Biochemist: The target is chorismate mutase: MTSAPTPPKAKHCETMADVRREIDRLDRELVRLMAERLRYIEEAARVKQDRGTVRDEARIEDVVAKVLAEAGKVNLAPEVAEPVWRLLIERSIAHEYVKFDANKSAAE

The starting antibody Fv is: VH: QVQLVQSGGGVVQPGRSLKLSCLASGYTFTNHFMNWVKQRPGRGLEWIGRIFPQQGWTHYNQDFKDRFTISRDKSKNTLYLQMNSLRPEDTAVYYCARKYAGALHDWGQGTLVTVSS VL: DIQMTQSPSTLSASVGDRVTITCKASENVFMSLSWYQQKPGKAPKLLIYGASNLQTGVPSRFSGSGSGTDFTLTISSLQPDDFATYYCGQGFSSSTTFGQGTKVEVK

The predicted pose of the binder on its target:
Amino acid sequence: MTSAPTPPKAKHCETMADVRREIDRLDRELVRLMAERLRYIEEAARVKQDRGTVRDEARIEDVVAKVLAEAGKVNLAPEVAEPVWRLLIERSIAHEYVKFDANKSAAE
Amino acid sequence: QVQLVQSGGGVVQPGRSLKLSCLASGYTFTNHFMNWVKQRPGRGLEWIGRIFPQQGWTHYNQDFKDRFTISRDKSKNTLYLQMNSLRPEDTAVYYCARKYAGALHDWGQGTLVTVSS
Amino acid sequence: DIQMTQSPSTLSASVGDRVTITCKASENVFMSLSWYQQKPGKAPKLLIYGASNLQTGVPSRFSGSGSGTDFTLTISSLQPDDFATYYCGQGFSSSTTFGQGTKVEVK
Repeated sequence: MTSAPTPPKAKHCETMADVRREIDRLDRELVRLMAERLRYIEEAARVKQDRGTVRDEARIEDVVAKVLAEAGKVNLAPEVAEPVWRLLIERSIAHEYVKFDANKSAAE
Repeated sequence: QVQLVQSGGGVVQPGRSLKLSCLASGYTFTNHFMNWVKQRPGRGLEWIGRIFPQQGWTHYNQDFKDRFTISRDKSKNTLYLQMNSLRPEDTAVYYCARKYAGALHDWGQGTLVTVSS
Repeated sequence: DIQMTQSPSTLSASVGDRVTITCKASENVFMSLSWYQQKPGKAPKLLIYGASNLQTGVPSRFSGSGSGTDFTLTISSLQPDDFATYYCGQGFSSSTTFGQGTKVEVK
């Protein structure tokens, strides 16, 4: 995949209103990306055959390792990245169970 | 096969320093959190801290942060624990351990450190 | 930090007994809970990861259950090899924290 050459930098802000405006813009982008990520979690629920495979401990650690490797490339502090992604993964697994069970009921 | 081979222990006087080593093999060293765990004689397991070897990022148990430093050498697949200003209560067996699948899956054989006045 | 509390601290049992050890986390750790066995002079050995997954090579008499904050290790029929100290550990947060241990000793 494409390597990330330089870490992103903030625009110079004159006021807290400027800062909040940029954060609000980025939060909208992040929510959109998280929604797309969740659609692929739902695809995983559709593709998996066995409920026991929804949660995969080795995969969880692999995802965290990959996230931290990427964070290193773009200067995202690990004390931010790791807790956020661990919780995101747990909420994603909870969502995947719901979708898995719904898919099985519809297919009956 | 994952192996963690420890070295560097011994008997030291209070106030001295000691550096423990943990040589890793059988997996991609940079991709897994590595941990140090302390066990005093007759006592339970006490987590010291961890490192993510790819970037060198560490997180410590508050009780150890001021005197103990975790580091690694990626080219040698080796994890280190630097222990400074040693006290008699630092007398313990020290384990390195690899985090895999959410657990401390692989453990070194342990290194005895004795701090005696 | 997430505190892990094991119960009991010491347990006397006979071969053949069903042994139950509990572990309580101070905060939700989801399923990120592991159980370890340790014998004197040896490193800890992983028994259970992800609350209920039996590690390769561990006898099926060991099982784990629970999620969130309350977890249980069960030995269905204690064997002579099972007299040891058992620890739980959480792996959800950036730190790893262990329970204080449960010594299973001969009655």

Where do they meet?

Structural biologist: On a mostly helical surface. The antibody's heavy CDR2 covers a nonpolar patch around target Leu68 and Pro78, while other loops face the target's charged Arg55, Glu57, Glu61, Arg86 and Glu90. Numbering runs sequentially along each chain; antibody residues always carry "heavy" or "light", and all others belong to the target. Both the structures and the binding changes are computed, not measured in a laboratory.

Biochemist: The first round puts glutamate in place of heavy Arg50, valine in place of light Phe30 and tryptophan in place of light Ser94. What happens?

Structural biologist: The arginine forms a salt bridge with Glu82, the phenylalanine rests against Leu87 and Glu90, and the serine grazes Glu82. Predicted affinity falls sharply, and no reliable pose emerges. Repulsion from Glu82 may contribute. The starting design remains the incumbent, our best so far.

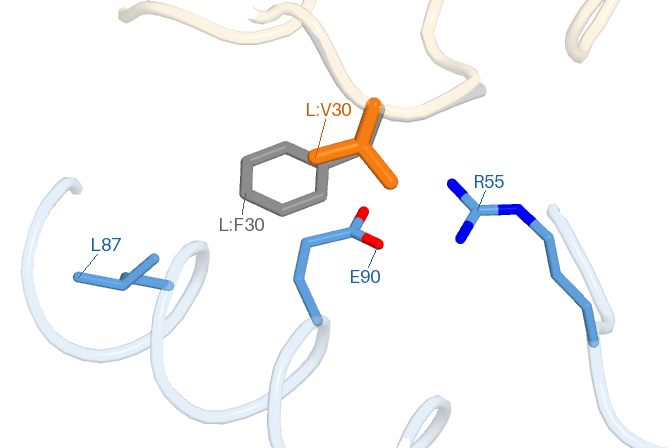
Valine (orange) in place of light Phe30 (gray), overlaid on the earlier pose, with target Arg55, Leu87 and Glu90 (blue). Here and below, any dashes link polar atoms that lie close in one sampled model; the discussion ignores those that don't recur across predictions.

Biochemist: What about arginine in place of heavy Lys99, serine for heavy Gly102 and lysine for light Met31?

Structural biologist: Heavy Lys99 pairs with Glu61, the glycine brushes Glu57 and Glu61, and the methionine lies against Arg55. The variant comes out far behind in the prediction. Its placement is too uncertain to interpret, though lysine near Arg55 could be repelled.

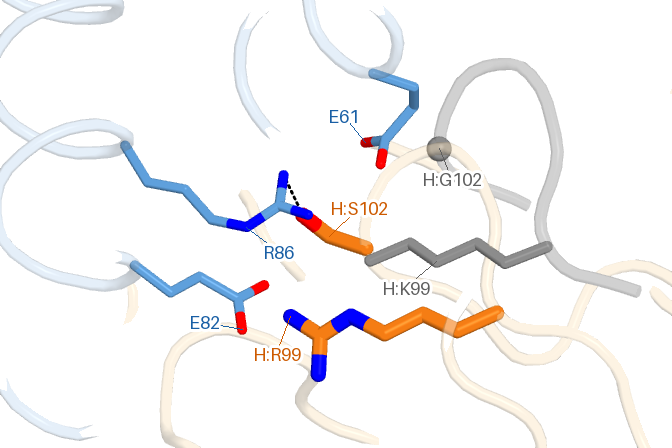
Arginine replacing heavy Lys99 and serine replacing heavy Gly102, with Glu61, Glu82 and Arg86.

Biochemist: And isoleucine in place of heavy Gln55?

Structural biologist: The glutamine only skims Leu68, Ala69 and Gly72. Predicted binding is much stronger, making this the incumbent. Isoleucine packs against Pro78, heavy Gln54 reaches Ala69, and heavy Trp57 trades Gly72 for Glu79 and Glu82. A branched hydrocarbon probably suits this nonpolar patch better than an amide and helps seat the loop.

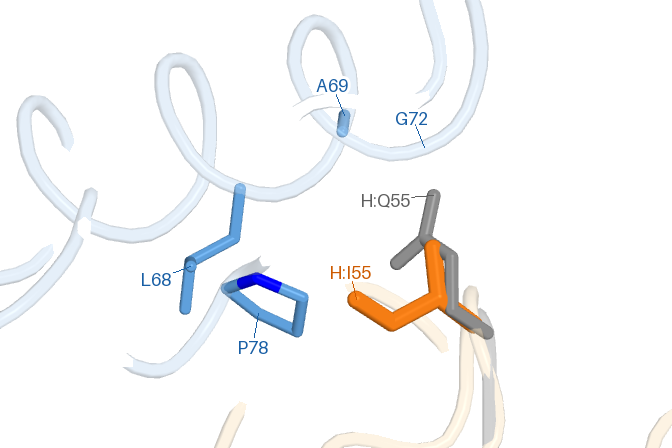
Isoleucine replacing heavy Gln55, with Leu68, Ala69, Gly72 and Pro78.

Biochemist: How about leucine in place of heavy Phe52, valine for heavy Ile55 and aspartate for light Ser94?

Structural biologist: The phenylalanine covers Ala65 and Leu68, the isoleucine meets Pro78, and the serine now hydrogen-bonds to Glu82. This scores below the incumbent. Leucine keeps the ring's partners, but valine meets Ala69 instead of Pro78, and aspartate puts negative charge beside Glu82. Either change could be costly.

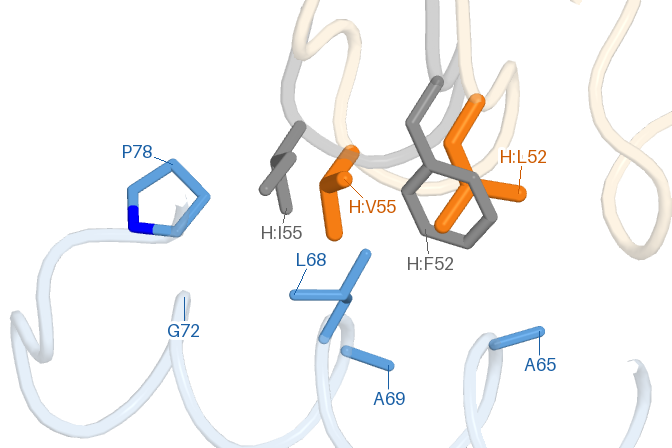
Leucine replacing heavy Phe52 and valine replacing heavy Ile55, with Ala65, Leu68, Ala69 and Pro78.

Biochemist: What does serine in place of heavy Gly102 do alone?

Structural biologist: The glycine has only glancing contact with Glu57 and Glu61. Predicted affinity is essentially unchanged, so the incumbent stays. Serine hydrogen-bonds to Glu57 while heavy Ala101 leaves Ala58, perhaps an even trade.

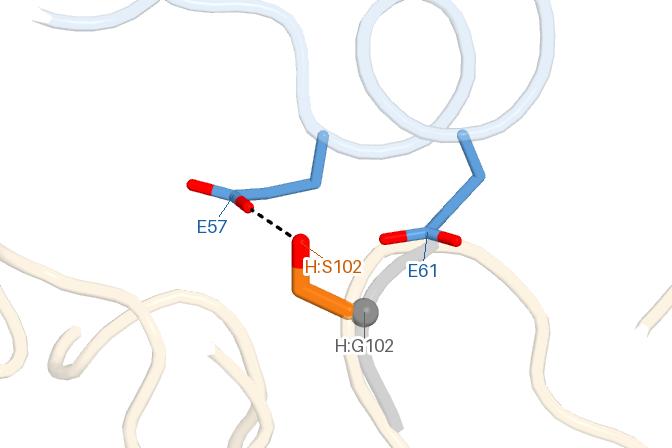
Serine replacing heavy Gly102, with Glu57 and Glu61.

Biochemist: Next comes asparagine in place of heavy Gln54, glutamine for heavy Ile55 and tyrosine for light Met31. The result?

Structural biologist: The old residues touch Ala69, Pro78 and Arg55, respectively. Predicted binding is weaker. Tyrosine keeps Arg55, but both amides hardly reach the target, and heavy Trp57 loses Glu79 and Glu82. Undoing the isoleucine substitution is the likeliest cause.

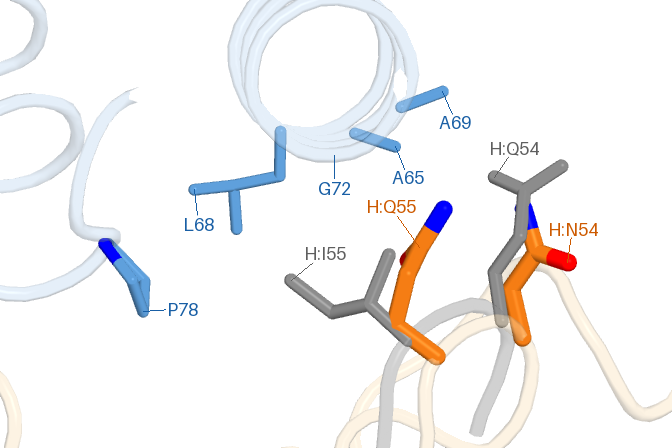
Glutamine replacing heavy Ile55 and asparagine replacing heavy Gln54, with Leu68, Ala69 and Pro78.

Biochemist: And tyrosine in place of heavy Trp57, arginine for light Ser32 and tyrosine for light Phe92?

Structural biologist: The tryptophan spans Leu68, Pro78, Glu79 and Glu82, the serine grazes Arg55 and Glu90, and the phenylalanine leans on Arg86. Predicted affinity rises, and all three carry forward. Heavy Tyr57 keeps the packing and hydrogen-bonds to Glu82, while light Tyr92 adds Glu90. Light Arg32 forms salt bridges with Glu57 and Glu61, bonds to the Glu57 backbone and lies against Ile60. That plausibly outweighs its proximity to Arg55 and Arg86 and heavy Lys99 losing Glu61, but no substitution is isolated.

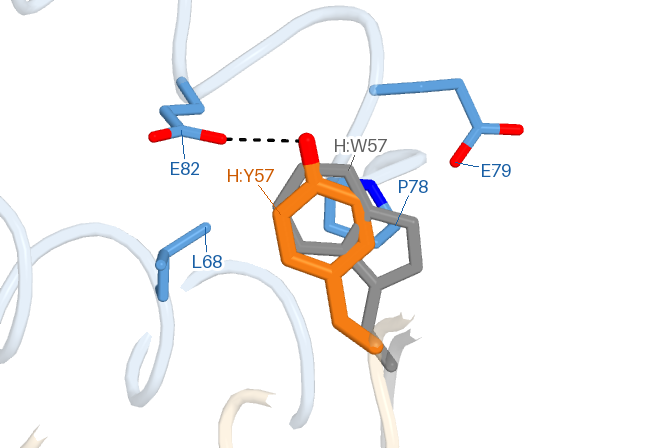
Tyrosine replacing heavy Trp57, with Leu68, Pro78, Glu79 and Glu82.

Biochemist: What of leucine in place of both heavy Arg50 and heavy Gln54, with aspartate for heavy Ala101?

Structural biologist: The arginine pairs with Glu82, the glutamine touches Ala69, and the alanine sits against Glu57 and Ala58. This scores far below the incumbent. Heavy Leu54 keeps Ala69 and aspartate bonds to the Ala58 backbone, but the Glu82 salt bridge disappears. Removing a positive charge and adding a negative one probably suits these glutamates poorly.

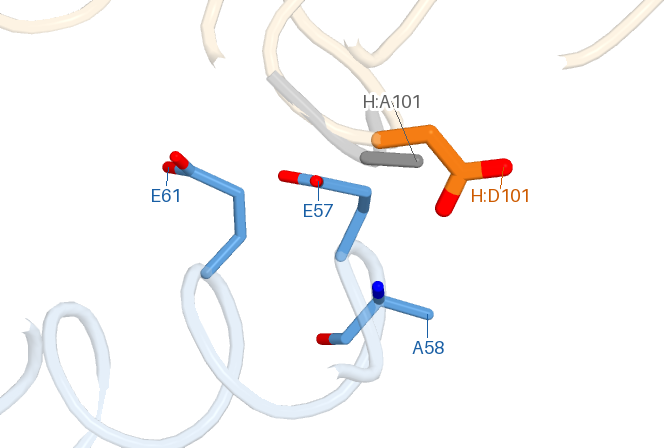
Aspartate replacing heavy Ala101, with Glu57, Ala58 and Glu61.

Biochemist: Suppose leucine in place of heavy Gln54 comes with histidine for light Tyr92 and threonine for light Ser94?

Structural biologist: The glutamine meets Ala69, the tyrosine covers Arg86 and Glu90, and the serine brushes Glu82. Predicted affinity falls. Leucine and threonine preserve their contacts, but histidine scarcely reaches Arg86, and light Arg32 loses Ile60 and its backbone bond. The smaller ring may support this region less well.

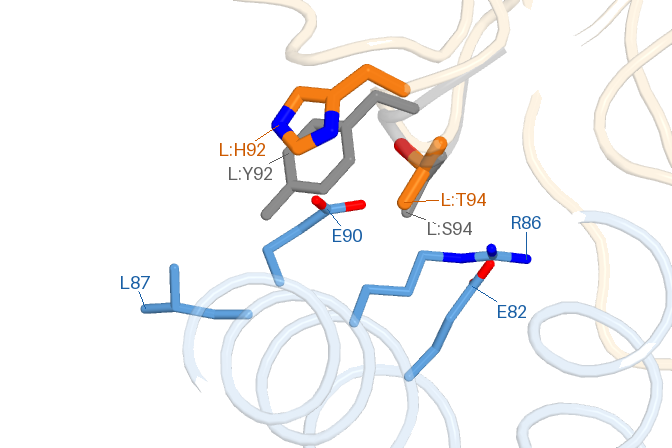
Histidine replacing light Tyr92 and threonine replacing light Ser94, with Glu82, Arg86 and Glu90.

Biochemist: And just tyrosine in place of light Ser94?

Structural biologist: The serine only skims Glu82. The substitution is predicted to weaken binding greatly. Tyrosine finds no lasting partner, heavy Ala101 leaves Ala58, and light Arg32 loses the same contacts again. Bulk here may shift the wider interface.

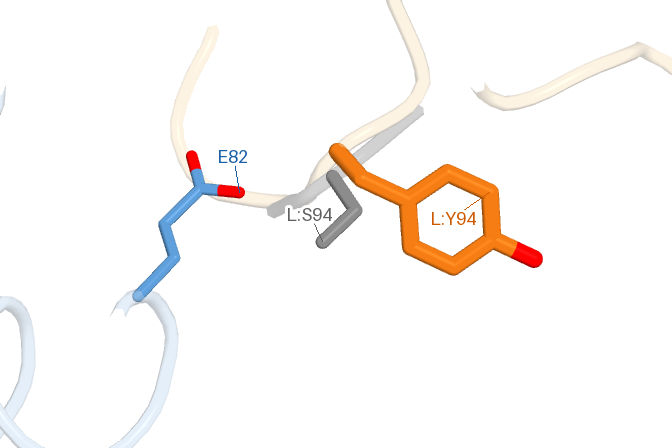
Tyrosine replacing light Ser94, with Glu82.

Biochemist: This round has tyrosine in place of heavy Phe33, lysine for heavy Arg50 and serine for heavy Ala101. How does it fare?

Structural biologist: The phenylalanine contacts Leu68 and Glu82, the arginine bridges to Glu82, and the alanine meets Glu57 and Ala58. Predicted binding is much weaker. Tyrosine gains a hydrogen bond to Glu82 and lysine keeps the bridge, but serine misses Ala58, and heavy Tyr57 loses Leu68 and its own Glu82 bond. The tyrosines may compete for one carboxylate.

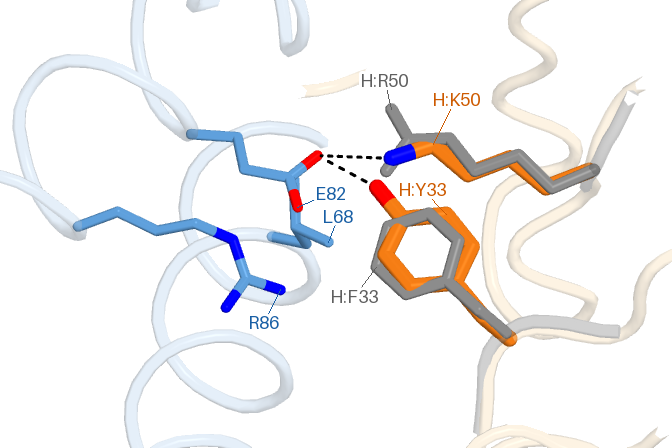
Tyrosine replacing heavy Phe33 and lysine replacing heavy Arg50, with Leu68, Glu82 and Arg86.

Biochemist: What about leucine in place of heavy Phe33, lysine for heavy Gln54 and tryptophan for light Tyr92?

Structural biologist: The phenylalanine rests on Leu68 and Glu82, the glutamine on Ala69, and the tyrosine on Arg86 and Glu90. The prediction puts this far behind. Lysine keeps Ala69 and tryptophan adds Leu87, but leucine loses Leu68 and light Arg32 slips off Ile60. Losing the heavy-chain ring may matter, although the larger light-chain ring could also disturb its neighbours.

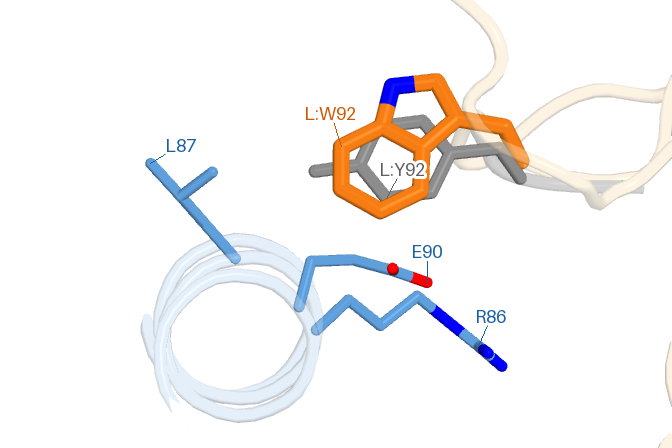
Tryptophan replacing light Tyr92, with Arg86, Leu87 and Glu90.

Biochemist: And lysine in place of both heavy Arg50 and light Tyr92, with threonine for light Phe30?

Structural biologist: The arginine pairs with Glu82, both rings touch Glu90, and the tyrosine also covers Arg86. Predicted affinity falls steeply. Heavy Lys50 and the threonine retain their partners, but light Lys92 hardly touches Arg86, and light Arg32 loosens again. A cation is probably a poor substitute for a ring beside Arg86.

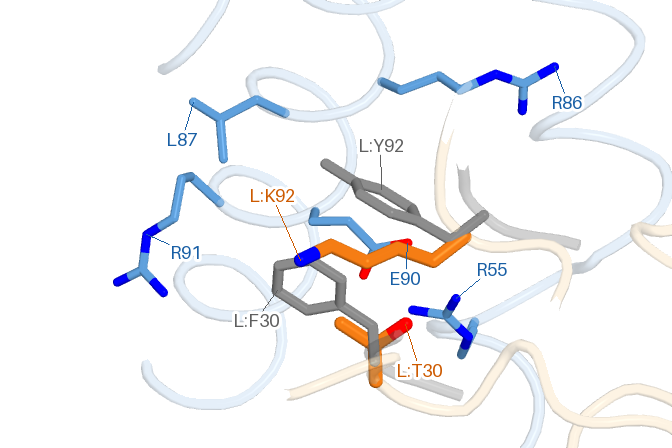
Threonine replacing light Phe30 and lysine replacing light Tyr92, with Arg86, Leu87 and Glu90.

Biochemist: How about phenylalanine in place of heavy Asn31, isoleucine for light Phe30 and arginine for light Tyr92?

Structural biologist: The asparagine grazes Ala65, light Phe30 meets Glu90, and the tyrosine spans Arg86 and Glu90. The variant scores far below the incumbent. The new phenylalanine packs against Ala65 and Ala69 and isoleucine keeps Glu90, but arginine makes no stable contact. Again, exchanging a ring for positive charge near Arg86 looks costly.

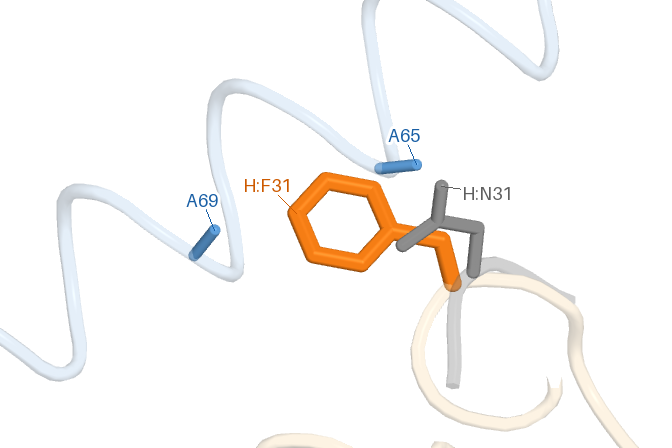
Phenylalanine replacing heavy Asn31, with Ala65 and Ala69.

Biochemist: What follows from lysine in place of heavy Arg50, serine for heavy Gly102 and aspartate for light Tyr49?

Structural biologist: The arginine bridges to Glu82, the glycine brushes Glu61, and the tyrosine, a framework residue, lies against Glu57. This comes out ahead in the prediction and becomes the incumbent. Lysine keeps the bridge, and serine packs against Glu57, which aspartate only skims. Heavy Lys99 regains its Glu61 salt bridge and light Ser94 its Glu82 hydrogen bond, which may explain the gain. Credit belongs to the combination, since the serine alone was neutral earlier and the lysine also appears in losing rounds.

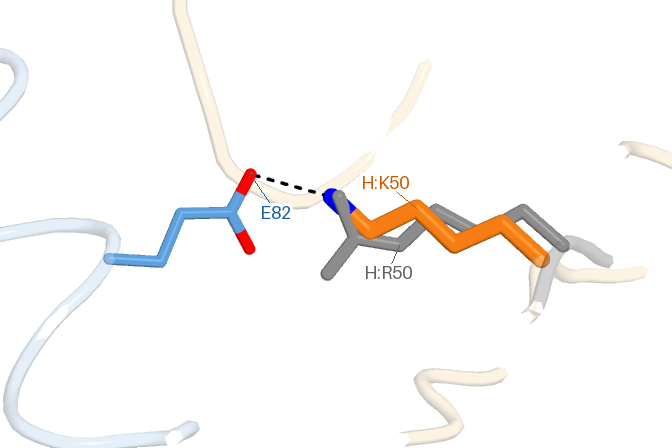
Lysine replacing heavy Arg50, with Glu82.

Biochemist: And arginine in place of light Phe30, glutamine for light Ser93 and tyrosine for light Ser94?

Structural biologist: The phenylalanine touches Glu90, light Ser93 grazes Arg86, and light Ser94 bonds to Glu82. These substitutions are predicted to weaken binding. Arginine bridges to Glu90, glutamine makes a backbone hydrogen bond with Arg86, and tyrosine meets Glu82 and Pro83. However, heavy Lys99 loses Glu61 and light Arg32 its backbone bond, so the local gains seem to come at a price elsewhere.

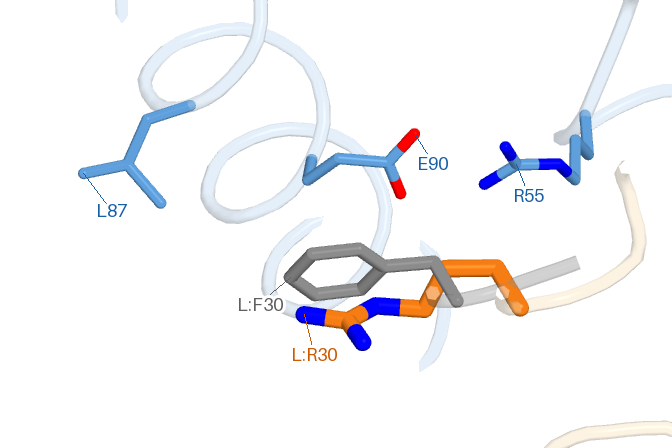
Arginine replacing light Phe30, with Arg55, Leu87 and Glu90.

Biochemist: What about serine in place of light Asp49, phenylalanine for light Tyr92 and alanine for light Ser93?

Structural biologist: The aspartate skims Glu57, the tyrosine covers Arg86 and Glu90, and light Ser93 brushes Arg86. Predicted binding is weaker. Phenylalanine adds Leu87, but neither small residue holds a contact, and light Arg32 loses its salt bridge and backbone bond to Glu57. That indirect loss may be responsible.

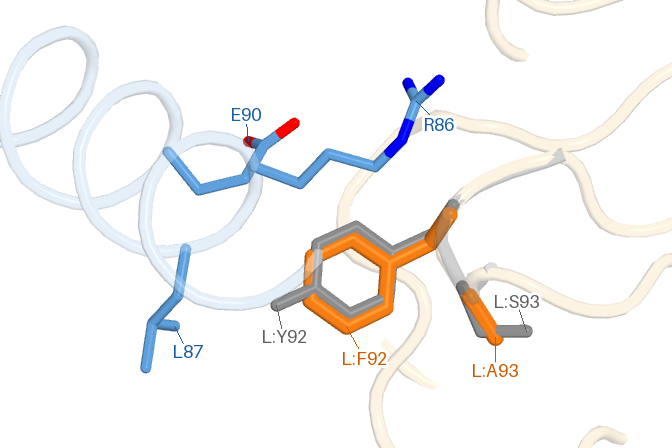
Phenylalanine replacing light Tyr92 and alanine replacing light Ser93, with Arg86, Leu87 and Glu90.

Biochemist: And phenylalanine in place of heavy Tyr57, serine for light Arg32 and arginine for light Gly50?

Structural biologist: The tyrosine covers the Leu68 patch and bonds to Glu82, light Arg32 engages Glu57, Ile60 and Glu61, and the glycine grazes Glu57. Predicted affinity falls sharply. With no trustworthy pose, contacts cannot explain it, though removing the hydroxyl and the bridging arginine is a plausible cause.

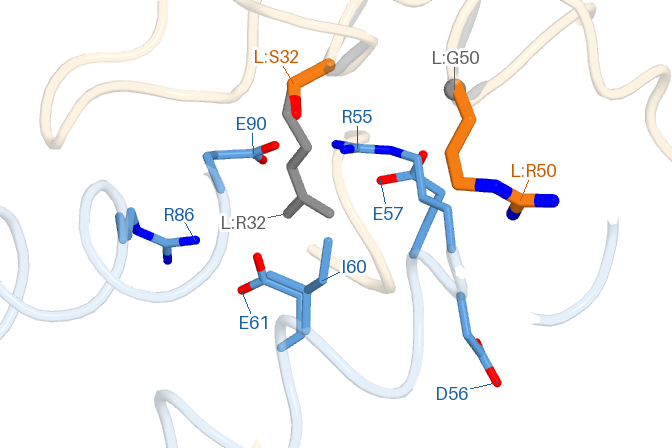
Serine replacing light Arg32 and arginine replacing light Gly50, overlaid on the earlier pose, with Arg55, Glu57, Ile60 and Glu61.

Biochemist: Which design is best overall?

Structural biologist: The incumbent from round fifteen, with far stronger predicted binding than the start. It carries heavy Lys50, heavy Ile55, heavy Tyr57, heavy Ser102, light Arg32, light Asp49 and light Tyr92: VH: QVQLVQSGGGVVQPGRSLKLSCLASGYTFTNHFMNWVKQRPGRGLEWIGKIFPQIGYTHYNQDFKDRFTISRDKSKNTLYLQMNSLRPEDTAVYYCARKYASALHDWGQGTLVTVSS VL: DIQMTQSPSTLSASVGDRVTITCKASENVFMRLSWYQQKPGKAPKLLIDGASNLQTGVPSRFSGSGSGTDFTLTISSLQPDDFATYYCGQGYSSSTTFGQGTKVEVK

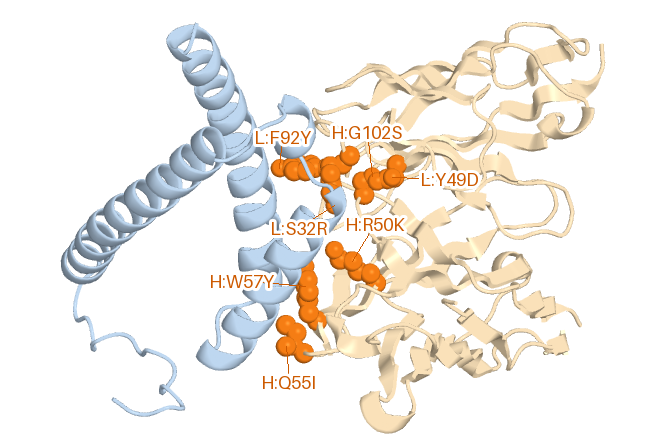
The final complex, with the target pale blue, the binder pale orange and side chains that differ from the start as orange spheres.

Biochemist: So what does this target want from a binder?

Structural biologist: The predictions favor nonpolar cover over Leu68 and Pro78. Heavy Ile55 is the clearest individual gain, working alongside the rings of heavy Phe33, heavy Phe52 and heavy Tyr57. They also favor positive charges facing the glutamates, with heavy Lys50 at Glu82, heavy Lys99 at Glu61, and light Arg32 at Glu57 and Glu61. Light Tyr92 supplies a ring across Arg86 and Glu90, and light Ser94 a small hydroxyl group beside Glu82.

They argue against bulk at light position 94, cations at light position 92, glutamine at heavy position 55 and removing the positive charge at heavy position 50. Much of this rests on grouped substitutions, so it is tentative. Judge any new contact by what it displaces, especially around Glu57 and Glu61.